User: How does a binder grip a surface where charged carboxylates, oily side chains and exposed loop backbone lie close together? The target is a DUF1488 domain-containing protein from Burkholderiaceae, and the starting design is a 90-residue minibinder.

Target: MNIHYSNDAPRFDGANLQLHFVAEVDGEALDCAITAEALEDHFGAQSALEGPLREAFARGQSRIHAVCTRAIEQGGGAVVLHSGRFRAPNVPDVPDLPDALH

Starting binder: SSVYLLLDSSGNALIAIEKDDGTFWLQNAKGDLYKSKSARRVIEENRLNAAEIPIDDLNISEETRKAAKKALKKYGKGKSDTITVYRVPQ

Folding the sequences together gives this model.
């Protein structure tokens, strides 16, 4: 299973309190999302307005993608990432810094 | 409970519920709530920009208008065609 993410800005969905982003899974586009609650709880969003949510998404993008990949692999399809998806008491946060070692 | 609309300059809106215990919650279009750490602060910071506005006069999406009407019916203290709007800078 090959999963790729673009660097495009996520789509703001104010009515559902979500940011949407595309996961390309084996060449197929899946519409995924992360909730404003998850962005406030885990990525430092200062409010649920568009600007603060986009800032939090950008700061957490690597971790959001990693958690999304695990969710797609488990469920086989598009997913909405709720706050509970980011609770990992025995696993530290995925760094926002690039992994330059390999 | 009291129902508020937080409206930014781009026309994006948040539906906020202040419950009788003083906690603040945000509602999505499906009616789900989450307790928001930021909603009280945003309302307090913008209280001088508050106005009562007829819901049908607001420049918001129809999905948001429908959700705001549902929130007023469910959490509002009485029937109203108006909502307290806080205009929030970017």
């Amino acid at each position: 299973m090959n999963i790729h993410y673009s660097n495009d800005a996520p789509r703001f969905d104010g009515a559902n309190l979500q940011l949407h982003f595309v996961a390309e899974v084996d060449g197929e586009a899946l519409d995924c999302a992360i909730t404003a609650e998850a962005l406030e709880d885990h990525f430092g969003a200062q409010s649920a307005l568009e600007g603060p949510l986009r800032e939090a998404f950008a700061r957490g993008q690597s971790r959001i993608h990693a958690v999304c990949t695990r969710a797609i692999e488990q469920g086989g399809g598009a997913v909405v990432l709720h706050s509970g998806r980011f609770r990992a008491p025995n696993v530290p946060d995925v760094p926002d810094l690039p992994d330059a070692l390999h | 409970s009291s129902v508020y609309l937080l409206l930014d300059s781009s026309g994006n809106a948040l539906i906020a519920i202040e419950k009788d215990d003083g906690t603040f919650w945000l509602q999505n279009a499906k009616g789900d709530l989450y307790k928001s750490k930021s909603a009280r602060r945003v309302i307090e910071e913008n209280r001088l920009n508050a106005a009562e506005i007829p819901i049908d006069d607001l420049n918001i999406s129809e999905e948001t208008r429908k959700a705001a009407k549902k929130a007023l019916k469910k959490y509002g203290k009485g029937k109203s065609d108006t909502i307290t709007v806080y205009r929030v800078p970017q």

Reply: It has to cover the nonpolar patches while finding partners for any polar groups it buries. The target offers helical A36, E37 and E40, strand residue L17, and loops spanning G14 to N16 and Q46 to L49. All structures here are computed, and each swap's effect is inferred from a modelled interface, not measured. Each step alters the template, meaning the best design so far.

User: What does Y34→K do, in the binder's fourth strand?

Reply: It is predicted to impair binding severely. The tyrosine rests against target L17, A36, E37 and E40 and hydrogen-bonds to E40. Lysine might seem a natural partner for glutamates, yet it only grazes E37. Binder S36 also loses its bond to E40, while binder L26 picks up target L17. Positive charge seems a poor substitute for the ring.

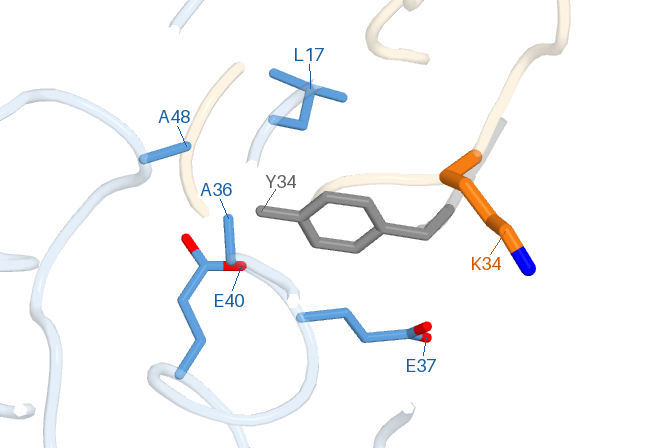
Binder Y34→K near target L17, A36, E37 and E40, with the old side chain gray, the new one orange and target residues blue. In every panel, a dashed line is a polar contact in that particular model; the text goes by what most predictions agree on, which may be fewer bonds.

User: And Y34→V?

Reply: Affinity is expected to fall sharply. Valine keeps target L17 but leaves the helix residues, and binder N28 and S36 lose contacts too. Binder L26 meets target L17 and binder K37 forms a salt bridge with target D41, without making up the loss. Valine probably lacks both the reach and the hydroxyl needed here.

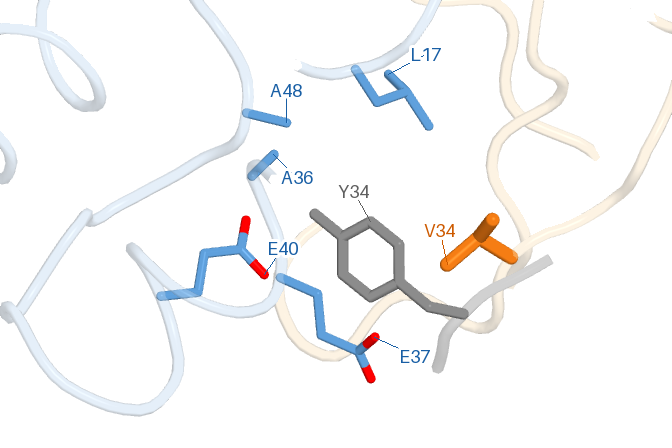
Binder Y34→V with target L17, A36, E37 and E40.

User: What about S36→P, in the loop just beyond?

Reply: This is predicted to be very damaging. Binder S36 hydrogen-bonds to target E40, whereas the proline variant cannot be placed reliably on the target. Proline has neither a hydroxyl nor a backbone NH, and it restricts the loop's shape; any of these could matter.

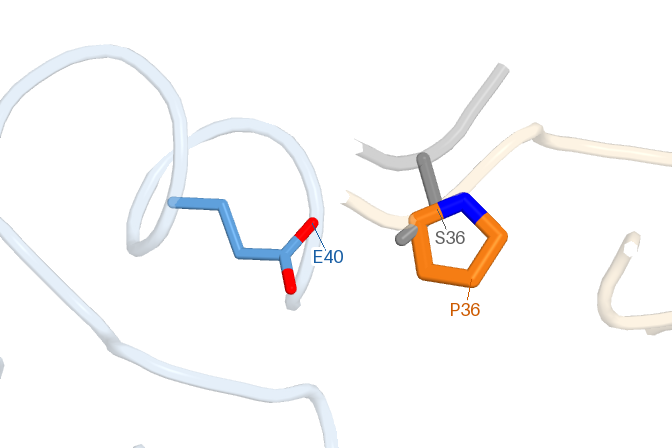
Binder S36→P beside target E40.

User: How does A29→L fare, in another binder loop?

Reply: It is predicted to improve binding, and becomes the template. Both residues lie against target A15 and share a main-chain hydrogen bond with it, so leucine may simply cover that spot better. Elsewhere, binder S38 gains a backbone bond to target E40, while binder N12 lets go of target F12 and E50, and binder Y34 leaves target L17. The benefit could partly reflect this resettling.

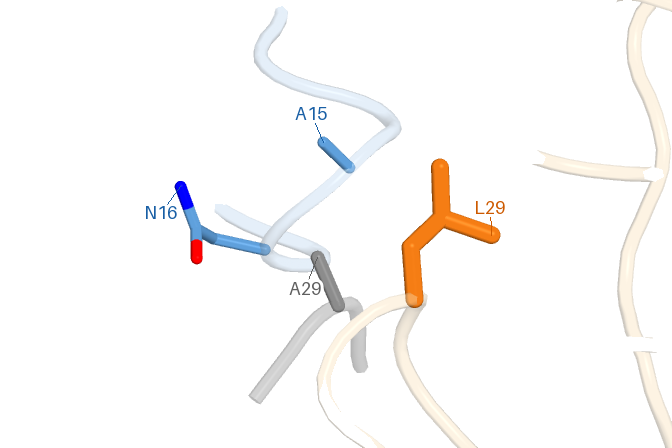
Binder A29→L with target A15 and N16.

User: Next door, in the third strand, what does N28→T do?

Reply: A large drop in affinity is expected. Threonine sits against target N16 and L17 just as asparagine does, so the contacts don't explain it. Its branching close to the backbone may fit less well.

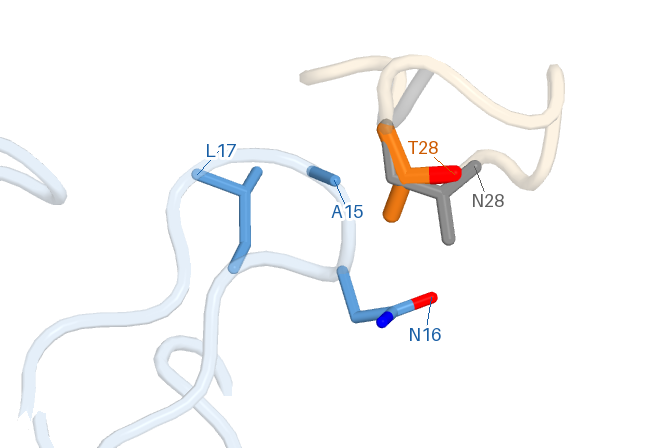
Binder N28→T with target A15, N16 and L17.

User: And L14→A, in the binder's second strand?

Reply: That is predicted to be very harmful. Leucine nestles against target A48 and L49, but alanine merely brushes L49, and binder S38 loses its backbone bond to target E40. The short side chain probably leaves this nonpolar patch underfilled.

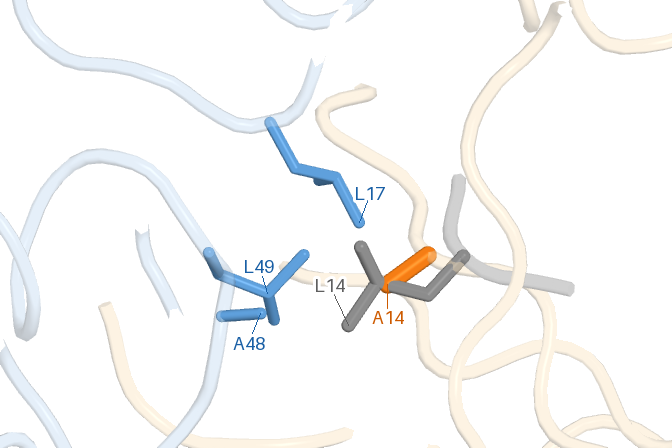
Binder L14→A with target L17, A48 and L49.

User: What happens with N28→L?

Reply: Binding is predicted to suffer badly. Asparagine's contacts with target N16 and L17 give way to a complex too uncertain to interpret. Together with the threonine result, this suggests a preference for asparagine's particular shape and polar amide.

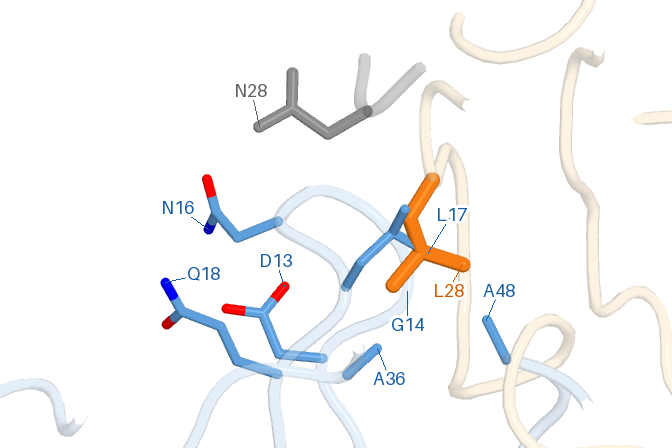
Binder N28→L, with the variant laid onto the earlier design's pose, near target residues including G14, N16 and L17.

User: How about V42→T, in the binder's first helix?

Reply: It is expected to enhance affinity, so the template now carries both L29 and T42. Valine only skims target Q46 and S47, and threonine makes no lasting contact. A hydroxyl may suit this polar edge better than a methyl, but no new interaction accounts for the gain.

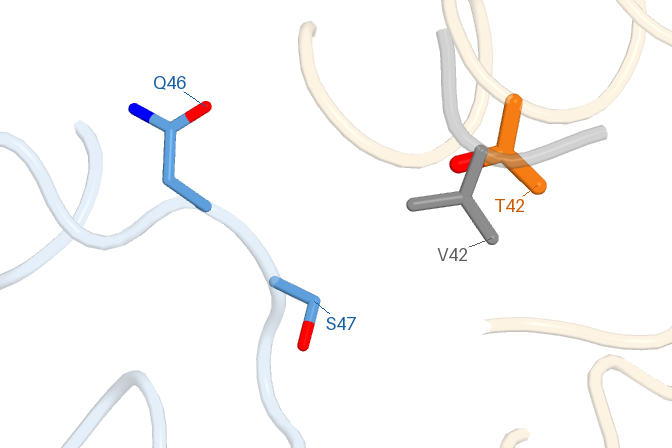
Binder V42→T with target Q46 and S47.

User: What does L14→F do?

Reply: The swap is predicted to impair binding greatly. Phenylalanine keeps target A48 and L49 and reaches F12 and L17 as well. Binder V88 also meets target L49, and binder S38 leans on target E40. However, E40 loses its hydrogen bonds from binder Y34 and the S38 backbone. The larger ring may shift the binder enough to spoil that polar fit, so touching more residues need not help.

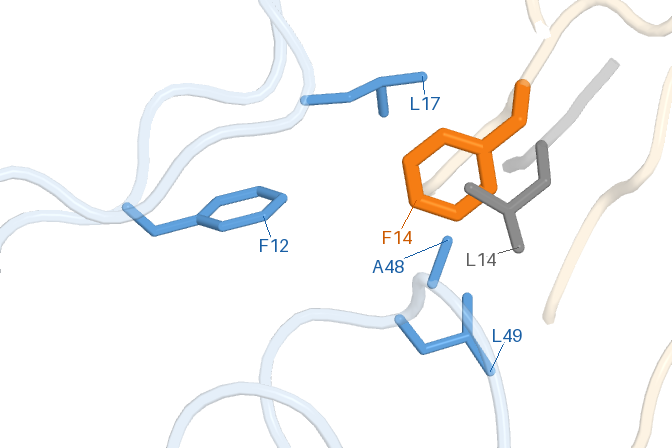
Binder L14→F with target F12, L17, A48 and L49.

User: And Y34→N?

Reply: It is predicted to be highly damaging. Tyrosine's hold on target A36, E37 and E40 disappears, and asparagine finds no stable partner. Binder S38 loses its backbone bond to target E40, though binder V88 gains target L49. With lysine and valine also faring poorly, the position appears to need tyrosine's broad ring and far-reaching hydroxyl.

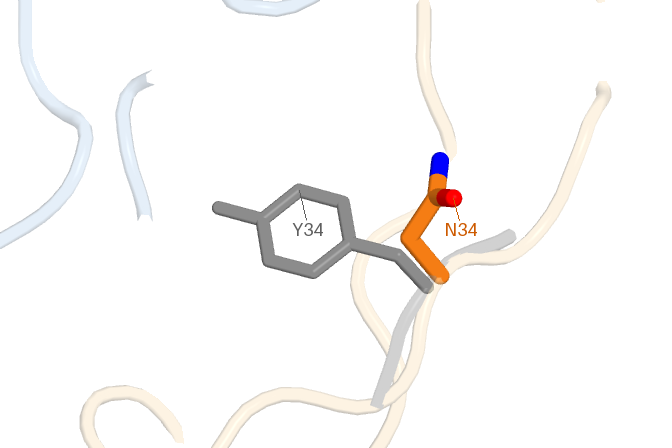
Binder Y34→N, with the old binder laid onto the new pose and no target residue close enough to be drawn.

User: What about I43→L, in the first helix?

Reply: This is expected to reduce affinity markedly. Neither isomer keeps in touch with the target, so the interface offers no explanation. The binder's own packing might depend on isoleucine's shape.

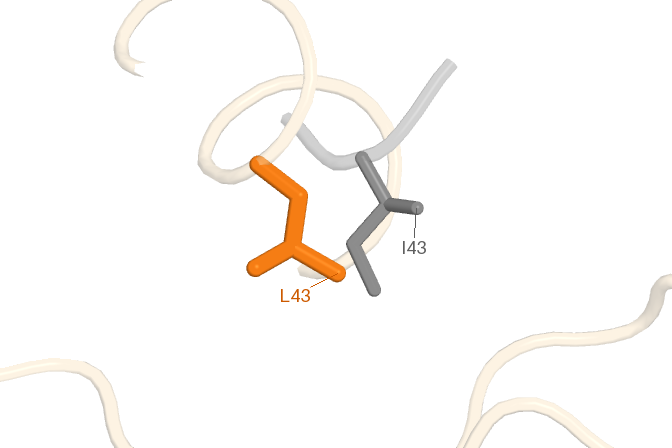
Binder I43→L, with no target residue near enough to show.

User: And Q90→T, at the binder's C-terminus?

Reply: It is predicted to be harmless, with no clear gain, and the template keeps Q90. Neither residue engages the target consistently, which fits an exchange of polar side chains at a chain end.

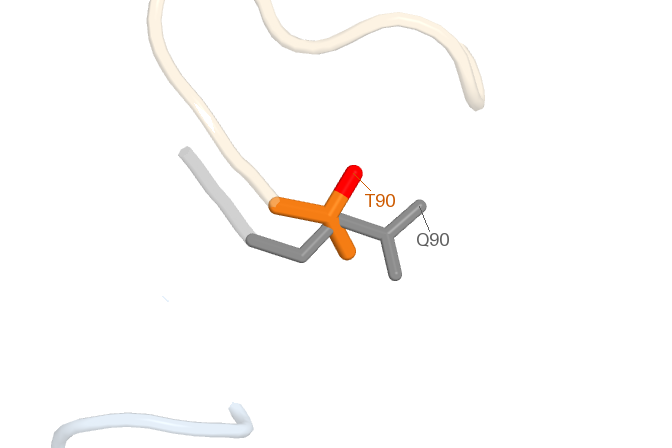
Binder Q90→T, with no target residue within drawing range.

User: How does L14→K fare?

Reply: It is predicted to be severely harmful. Leucine covers target A48 and L49, while the lysine variant has no dependable docked arrangement. Burying a charge there would probably be costly. Considering alanine and phenylalanine too, this spot seems to want a medium-sized nonpolar side chain.

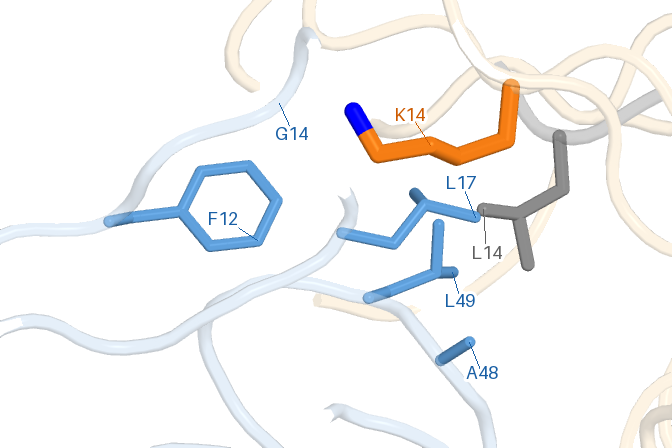
Binder L14→K with target F12, G14, L17, A48 and L49.

User: What if N28→T is combined with K35→P, in the fourth strand?

Reply: The pair is expected to reduce affinity steeply. Threonine retains target N16 and L17 and adds a hydrogen bond to the A15 backbone, while proline presses on target E37, which lysine hardly reaches. Binder K30 gains target A15 and binder Y34 regains target L17, but E40 loses Y34's packing and the S38 backbone bond. N28→T is unfavorable alone on an earlier template and may explain much of this; proline's share cannot be separated.

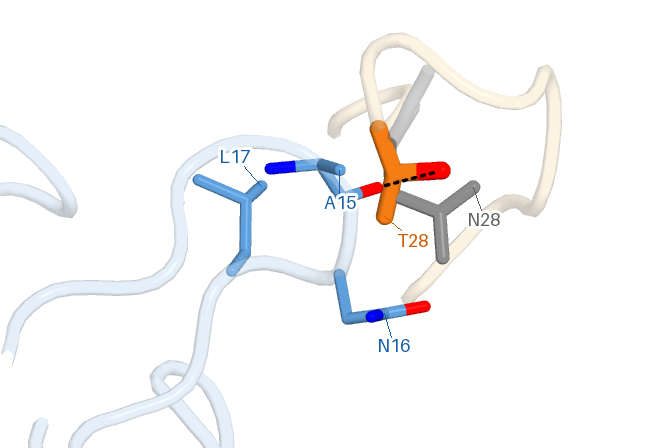
The N28→T swap of the pair, with target A15, N16 and L17.

User: What does K30→D do, in the loop beside L29?

Reply: It is predicted to impair binding. Lysine lies along target N16 and hydrogen-bonds to it, whereas the shorter aspartate scarcely reaches it. Losing a long hydrogen-bond donor is a plausible cause, and added negative charge may also sit poorly near this acidic target.

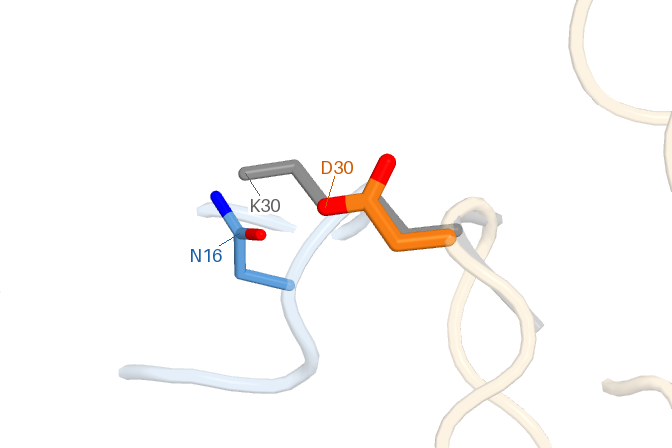
Binder K30→D beside target N16.

User: And N12→A in the second strand, together with S80→T in a loop?

Reply: Together they are predicted to be advantageous, and both enter the template. Binder position 12 only brushes target L49 before and after, and position 80 has no persistent target contact. Removing an amide beside a leucine could help, but the contacts don't explain the gain, and neither swap can be credited alone.

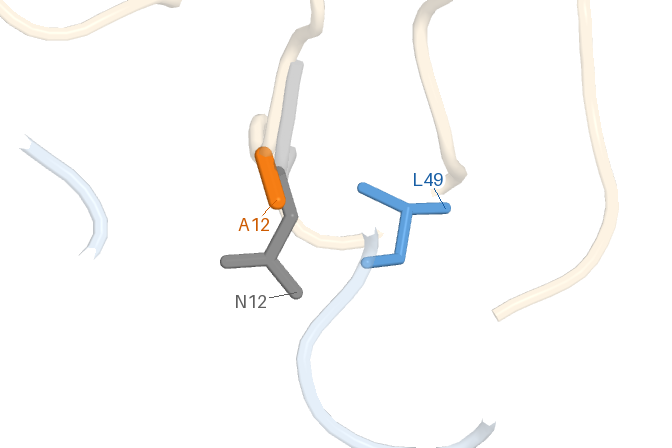
The N12→A swap of the pair, beside target L49.

User: Which design comes out best overall?

Reply: The one carrying N12→A, A29→L, V42→T and S80→T. It is predicted to bind far better than the starting design, with a confidently modelled interface.

Final binder: SSVYLLLDSSGAALIAIEKDDGTFWLQNLKGDLYKSKSARRTIEENRLNAAEIPIDDLNISEETRKAAKKALKKYGKGKTDTITVYRVPQ

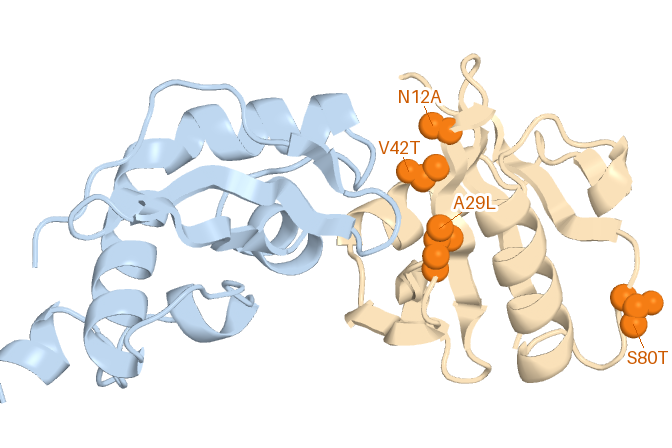
The whole final complex, with the target pale blue, the binder pale orange and the side chains that differ from the start as orange spheres.

User: So what does this target want from a binder?

Reply: The predictions favor a close nonpolar fit alongside well-placed hydrogen bonds. Binder Y34 covers target A36, E37 and E40, and joins binder S36 and S38 in donating hydrogen bonds to E40. Binder L14 supplies a medium-sized aliphatic group for target A48 and L49. Along target A15 to L17, the preferred binder residues are asparagine at 28, leucine at 29 with its main-chain bond to A15, and lysine at 30 reaching N16. Binder R41 hydrogen-bonds to target Q46, though no swap probes it, and threonine is favored over valine at nearby 42.

The predictions argue against replacing binder Y34 or N28, shrinking, enlarging or charging L14, and putting proline at 36 or aspartate at 30. They also favor keeping I43, despite its lack of steady target contact. Above all, they caution against trading the hydrogen bonds to target E40 for extra contacts elsewhere.